# Tuning a minibinder against a DUF2958 protein

The target is a DUF2958 domain-containing protein from Comamonadaceae.

Target sequence: MATPYSHSIAFLGSSAFSFLTDEQFDLLRANGLLARLHEERGELFDPHPVVKLYVPGSRAAWLLSSVDPRTPAIAFGLADLGFPEMGYISLDELEALRVGGEPSVRQDRGFHPAKPLSEYARDARRMGHIVT

Starting binder: NEEEEIERIIFSIAELLGARPTADVWEDEDGVFHIDWDIERDDDDEDDEEDREDLRILIRALKTIRRRHRFSKDDREQLKEYIEILEELAQ

The two are predicted to dock like this:
């Protein structure tokens, strides 16, 4: 059980979630803060996604652009569980997902973000699934 | 683009400090990033723990940017010095 108050310095050396690197987590959290600041100013913020996640043997995939800076288990991105949709994504639920007793969610190491999240969402709606 | 993303982080840091930034980030033809910035701090601005935590979040992103991008030797050293100052302010 990982809690958001587990903010000891010991966690700075490792990701709280098995499918994210520390650098990816730091960038996701910064994007979450930038999103809040832009929202307060009425400004558009449409970053490139940071990471693509998937479940081997499944059509499930996610592109994450941010995590909430106060509650970083809450991510925002494009989710495709058979139907691509932008929205909030629970990282705790992804971490808890098991196939054969092993964590099933993996990071797509070949993913290179080429465009803002909104463009991936537009393309996914047209194609019926996330295309990267 | 990456230049604008770096500038957004710098401007958000300055905003948290109640500062008036000047910042110019560009990538040259060799793929080397350059930064020319100045942040004038207002010592009488609010000083609350939530703002310091936000500053820490942005500092970590700035460290990642410094690590991932090629900067000139002088700019890398200047960025390191600014990060150290920011870390002290975030305590």
């Amino acid at each position: 059980m990982a809690t958001p108050y587990s903010h000891s310095i010991a966690f700075l050396g490792s990701s709280a979630f098995s499918f994210l690197t520390d650098e990816q987590f730091d960038l996701l959290r910064a994007n979450g803060l930038l999103a809040r600041l832009h929202e307060e100013r009425g400004e558009l913020f449409d970053p490139h996604p940071v990471v693509k996640l998937y479940v081997p043997g499944s059509r499930a995939a996610w592109l994450l652009s941010s995590v909430d800076p106060r509650t970083p288990a809450i991510a925002f991105g494009l989710a495709d569980l058979g139907f691509p949709e932008m929205g909030y994504i629970s990282l705790d639920e992804l971490e808890a997902l098991r196939v054969g007793g092993e964590p099933s969610v993996r990071q797509d190491r070949g993913f290179h973000p080429a465009k803002p999240l909104s463009e991936y969402a537009r393309d996914a709606r047209r194609m019926g699934h996330i295309v990267t | 683009n990456e230049e604008e993303e770096i500038e957004r982080i710098i401007f958000s840091i300055a905003e948290l400090l109640g500062a008036r930034p000047t910042a110019d980030v560009w990538e040259d033809e060799d793929g080397v990033f350059h930064i020319d910035w100045d942040i004038e701090r207002d010592d009488d601005d609010e000083d609350d723990e939530e703002d310091r935590e936000d500053l820490r979040i942005l500092i970590r992103a700035l460290k990642t940017i410094r690590r991932r991008h090629r900067f000139s030797k002088d700019d890398r050293e200047q960025l390191k010095e600014y990060i150290e100052i920011l870390e002290e302010l975030a305590q």

Every structure and effect described here is predicted by computer, not measured.

## 1. A61K

In the A61K mutant, the predicted interaction with the target is greatly weakened relative to the reference, the best design so far (here, the starting binder). A61, in the binder's second helix, only grazes the target's A30. With lysine there, no reliable complex emerges, perhaps because a long, charged side chain has no room. Alanine stays.

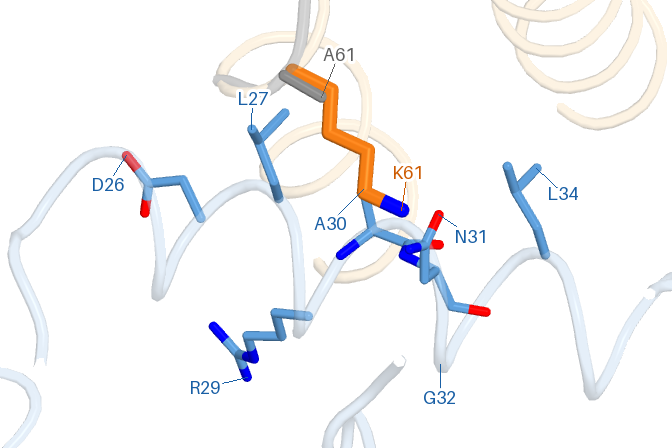
A61K laid onto the earlier pose near the target's D26, L27 and A30, with the old side chain gray, the new one orange and target residues blue. In every panel, a dashed line is a polar contact in that particular model; a bond that most other predictions lack is treated as absent in the text.

## 2. I65H

With I65H included, the binder is expected to outbind the reference. The isoleucine, in helix 2, has no consistent contact with the target, whereas histidine rests against the target's L27. Its flat ring plausibly covers some of that leucine's greasy surface. This mutant becomes the reference.

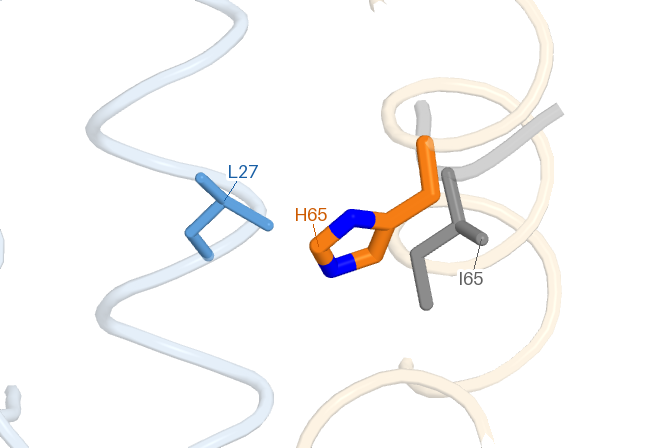
I65H beside the target's L27.

## 3. R60N and T64A

Together, R60N and T64A likely make a tighter binder. Both sit in helix 2. Asparagine keeps the arginine's contact with the target's D26 without placing a positive charge near the target's R29. Alanine, like threonine, nestles against the target's E23 and L27, and the binder's R68 now reaches L27 too.

Less repulsion or a closer fit could explain the gain, but neither change is tested alone. Both are carried forward.

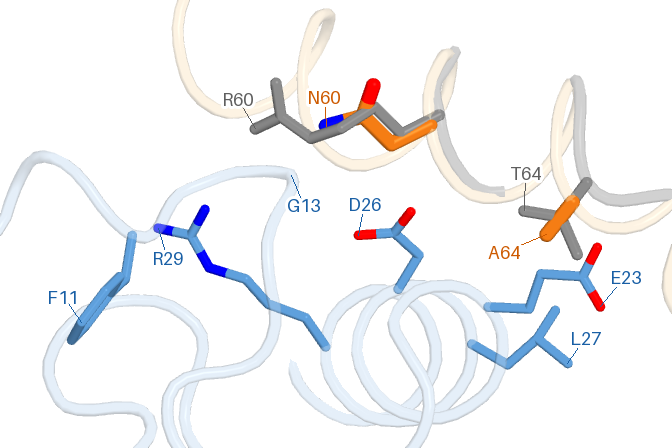
T64A and R60N with the target's E23, D26, L27 and R29.

## 4. I57E

In the I57E mutant, the modelled interaction is much weaker. I57, in helix 2, lies against the target's R29, A30 and L33, and glutamate leaves the binder without a dependable placement. Although an arginine is nearby, this patch seems to need a hydrophobic partner, and burying a charge is costly. The change is dropped.

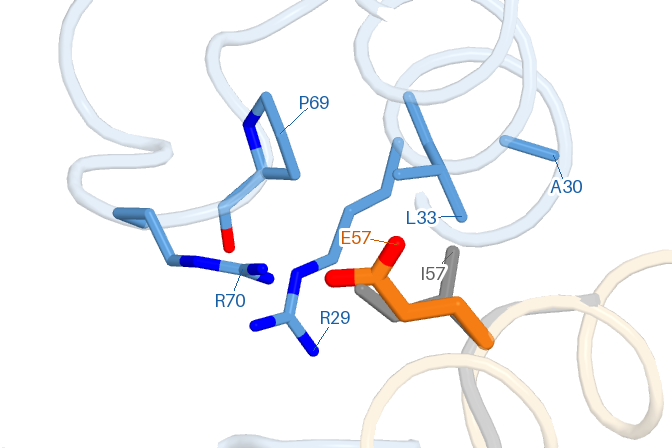
I57E laid onto the earlier pose by the target's R29, A30 and L33.

## 5. R8N

Carrying R8N, the binder is predicted to track the reference closely. From helix 1, R8 lies across the target's L34, H38 and F45, while the shorter asparagine just brushes L34 and F45. The arginine's contacts apparently contribute little, but with nothing gained, R8 remains.

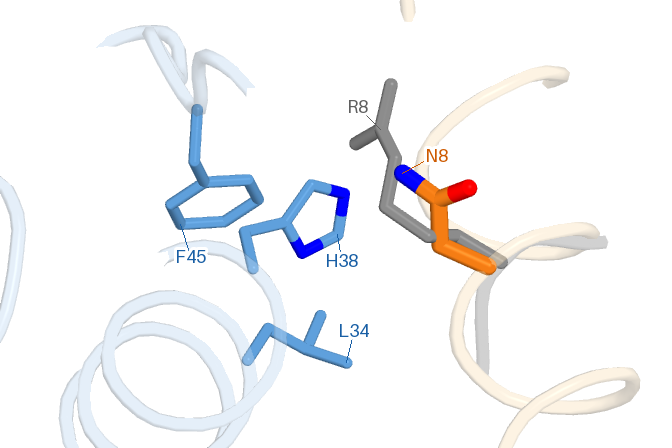
R8N with the target's L34, H38 and F45.

## 6. I57V

I57V likely makes the binder looser than the reference. Valine meets the same target residues as isoleucine, R29, A30 and L33, but is one carbon smaller and probably fills the space less well. Together with the glutamate result, this suggests that both size and hydrophobicity matter here. Isoleucine is retained.

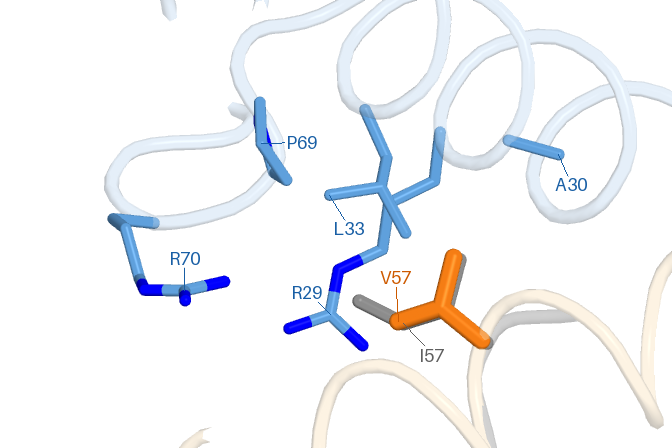
I57V facing the target's R29, A30 and L33.

## 7. R68L

In the R68L mutant, the computed interaction is strengthened. At this position late in helix 2, arginine leans on the target's L27, while leucine settles against the target's E23. A glutamate has a short hydrocarbon stem that a nonpolar neighbor can cover, though this swap of partners does not clearly explain the gain. L68 joins the reference.

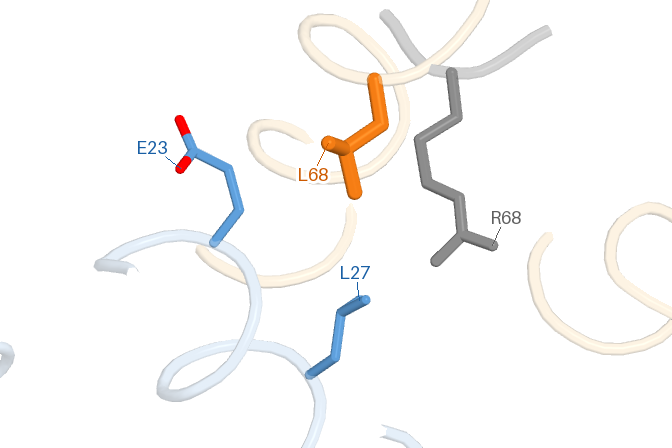
R68L next to the target's E23 and L27.

## 8. A64G

With A64G in place, the binder is expected to fall far short of the reference. Alanine fits against the target's E23 and L27, but glycine hardly reaches E23. Other contacts go too: the binder's R8, H65 and R67 no longer rest on the target's L34, L27 and E23, respectively.

Glycine both removes a methyl group and makes a helix more flexible, and either could unsettle the interface. A64 stays.

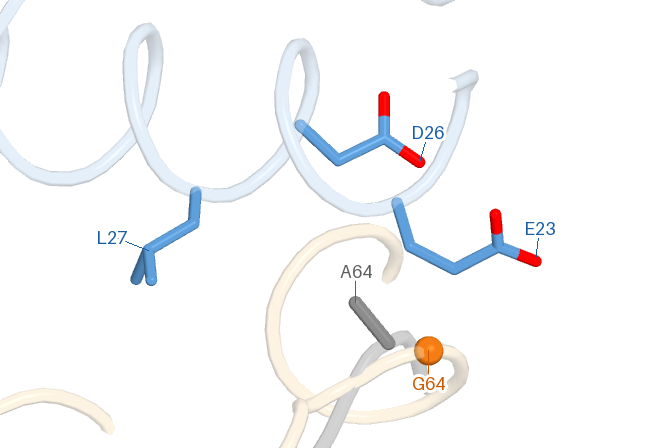
A64G near the target's E23, D26 and L27.

## 9. R8N and E15D

R8N with E15D likely leaves the binder neither tighter nor looser. Asparagine again gives up most of R8's contacts, only skimming the target's L34. Further along helix 1, aspartate preserves the salt bridge that E15 makes with the target's R41, so a shorter acid can evidently reach. Neither change is adopted.

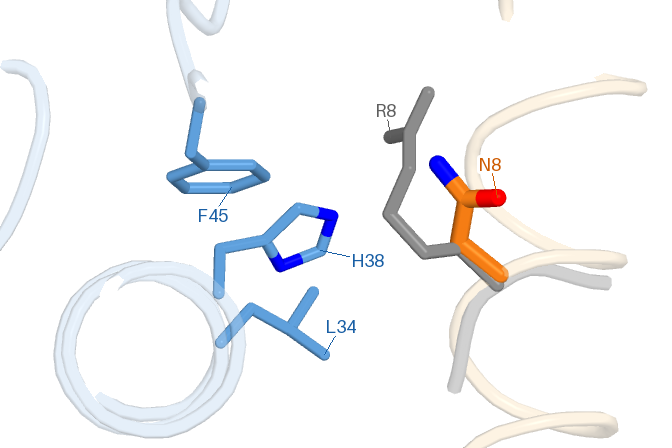
R8N shown with the target's L34, H38 and F45.

## 10. E15N and L68R

In the mutant combining E15N and L68R, the predicted interaction is weakened. Neutral asparagine loses the salt bridge to the target's R41, and the binder's R8 slips off the target's L34. Arginine at 68 touches the target's E23 and L27 and forms a salt bridge with E23.

L68R undoes an earlier gain, so it could account for the decline alone, and the cost of E15N remains uncertain. The reference is unchanged.

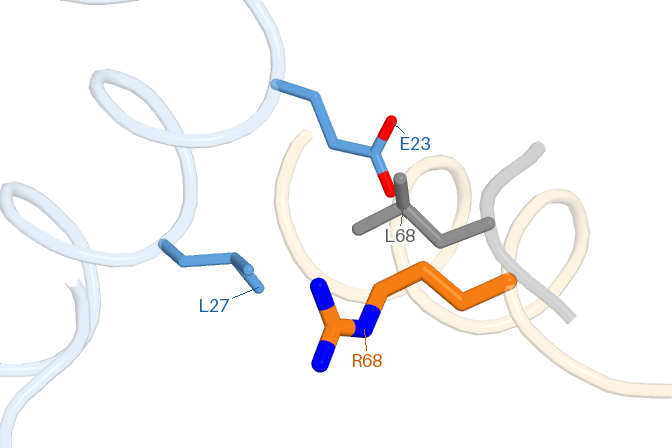
L68R alongside the target's E23 and L27.

## 11. H69N and R76K

Given H69N and R76K, the binder should match the reference in predicted affinity. Position 69 is in a loop and 76 is in helix 3, and neither engages the target consistently before or after. The binder's N1 picks up a contact with the target's H48, to no evident benefit. Both changes are left out.

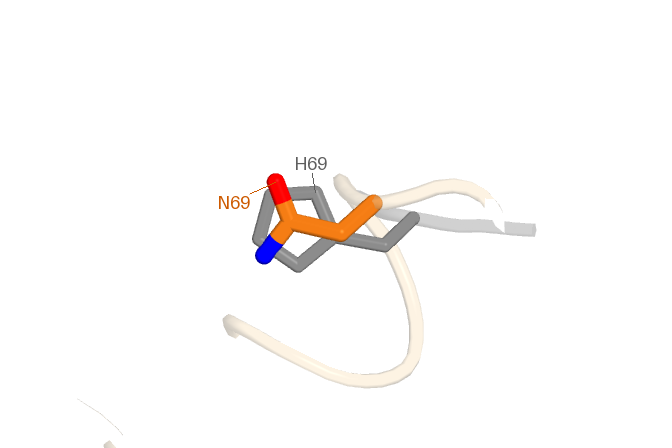
H69N, with no target residue close enough to draw.

## 12. D54L

D54L likely makes a far looser binder. D54, in helix 2, both touches the target's L33 and forms a salt bridge with the target's R70. Leucine keeps the first contact but cannot supply the charge. The binder shifts, losing its E53 salt bridge to the target's R29 and its R8 contact with the target's L34.

The aspartate may therefore help hold the whole helix in position, and it is kept.

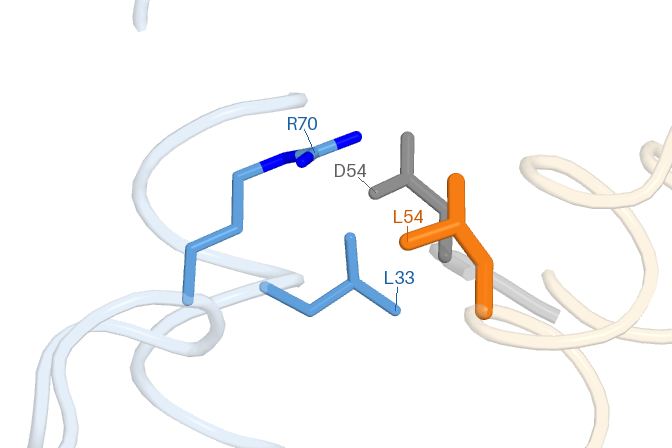
D54L with the target's L33 and R70.

## 13. F11E

In the F11E mutant, the modelled interaction is preserved. Neither phenylalanine nor glutamate at this helix 1 position makes lasting contact with the target, which is probably why so drastic a swap matters so little. The reference keeps F11.

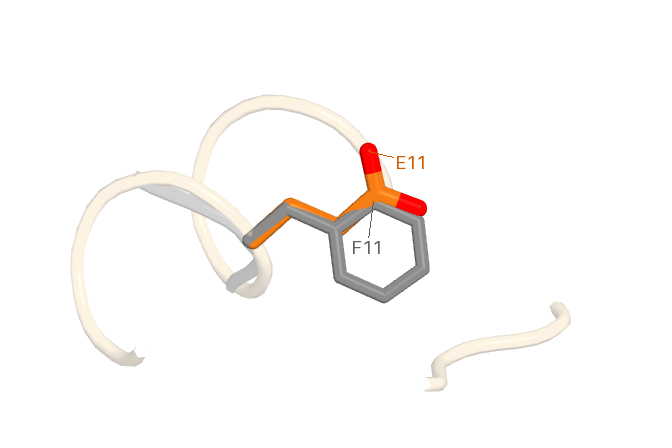
F11E, with no target residue within drawing range.

## 14. R8Y and L68Y

With R8Y and L68Y included, the binder is predicted to underperform the reference badly. Tyrosine at 8 keeps the target's H38 but lets go of L34 and F45, while tyrosine at 68 loses the target's E23 and finds no replacement. The bulky, rigid rings may fit poorly, though the loss cannot be assigned to either one. Both are discarded.

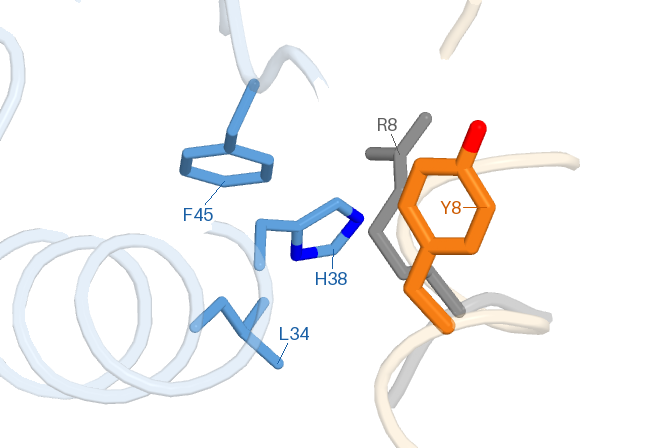
R8Y by the target's L34, H38 and F45.

## 15. E5S

E5S likely leaves binding about as tight as before. E5, early in helix 1, makes only glancing contact with the target's H48, and serine has no regular partner. The binder's R8 also loses the target's L34, another hint that this edge of the interface is forgiving. E5 remains.

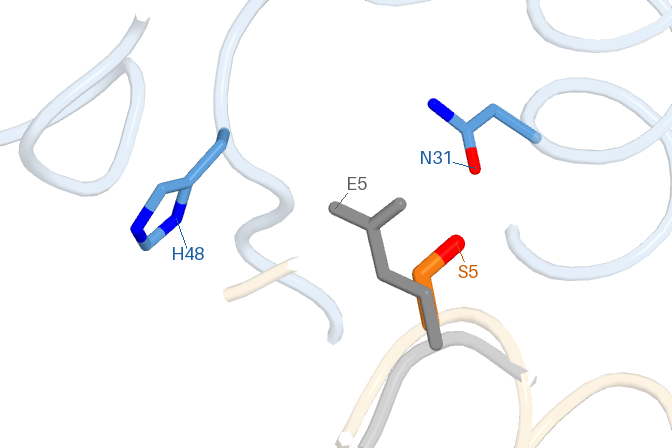
E5S near the target's N31 and H48.

## 16. E50K and A64E

In the mutant with E50K and A64E, the computed interaction is severely weakened, and no trustworthy arrangement is found. E50, in helix 2, lightly touches the target's R70, which lysine might repel. Glutamate at 64 would bring bulk and negative charge to the spot where alanine meets the target's E23 and L27. Either could be responsible, and neither is kept.

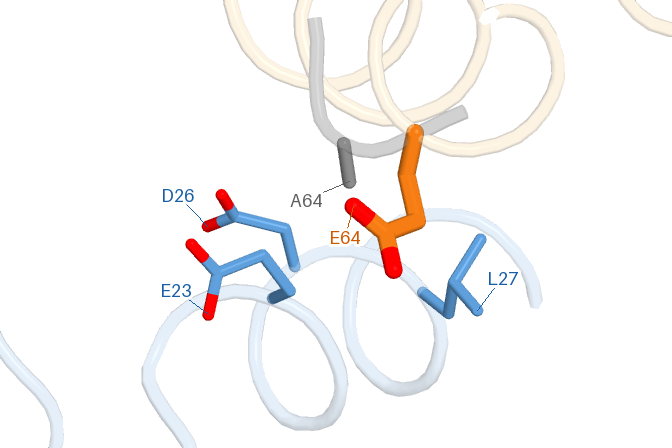
A64E with the target's E23, D26 and L27.

## 17. L68K

Bearing L68K, the binder is expected to bind less well than the reference. Leucine's contact with the target's E23 gives way to a faint one between lysine and the target's L27. As with arginine, a long, positive side chain seems to suit this spot less than a compact nonpolar one, despite the nearby acid. Leucine stays.

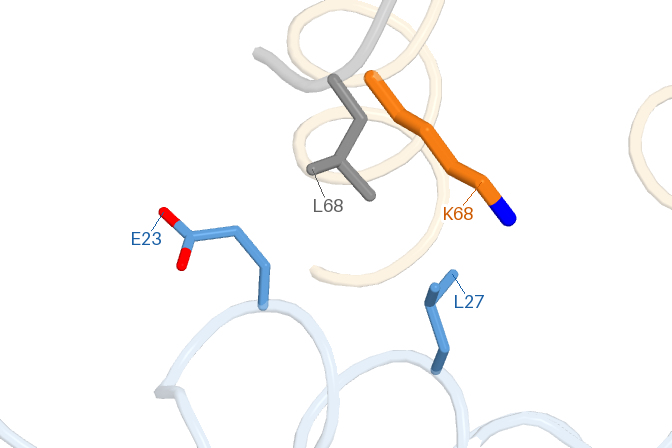
L68K beside the target's E23 and L27.

## 18. R8M and A61F

R8M with A61F likely makes the binder much looser, and the complex cannot be modelled with confidence. In the reference, R8 spans the target's L34, H38 and F45, and A61 sits just within reach of the target's D26, L27 and A30.

Since position 8 tolerates asparagine and 61 also fares poorly as lysine, crowding by phenylalanine is the likelier cause, though this mutant cannot separate the two. Neither change is retained.

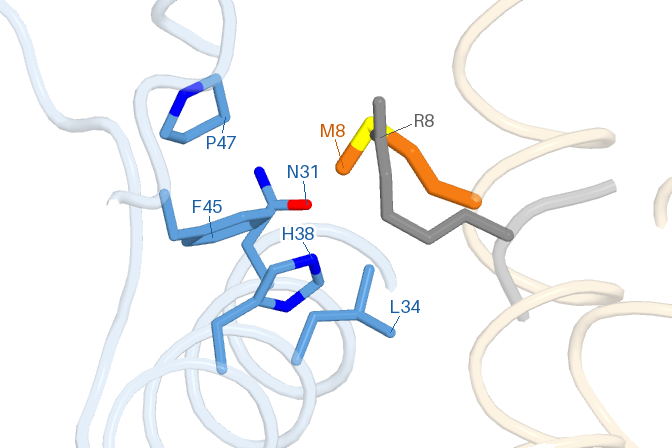
R8M with the target's L34, H38 and F45.

## What this target wants

The best design is mutant 7, which carries R60N, T64A, I65H and R68L. It is predicted to bind far better than the starting binder, with a confidently modelled interface.

Final binder: NEEEEIERIIFSIAELLGARPTADVWEDEDGVFHIDWDIERDDDDEDDEEDREDLRILINALKAHRRLHRFSKDDREQLKEYIEILEELAQ

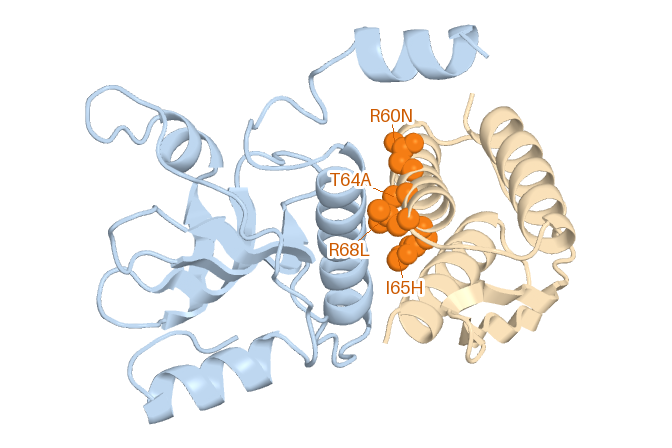
The final complex, with the target pale blue, the binder pale orange and the side chains that differ from the start as orange spheres.

The predictions favor an interface carried by the binder's helix 2. At its hydrophobic center, I57 covers the target's R29, A30 and L33, with L58 also against L33. Around this, the binder's charges meet opposite ones on the target: D54 with R70, E53 with R29, and R67 with E23 and D26. Of these pairs, only the first is probed directly, and the result favors keeping the acid.

Alanine is favored at binder positions 61 and 64, where space appears tight. Beyond them, the models prefer histidine at 65 against the target's L27 and leucine at 68 against the target's E23. Neutral asparagine at 60 also suits the site, though its benefit is seen only together with A64.

Helix 1 looks more tolerant. Position 8 accepts arginine or asparagine, either acid at 15 pairs with the target's R41, and the changes at 5 and 11 make little difference.

The predictions argue against leucine at 54, a charged or smaller residue at 57, bulk at 61, glycine at 64, and a positive charge at 68.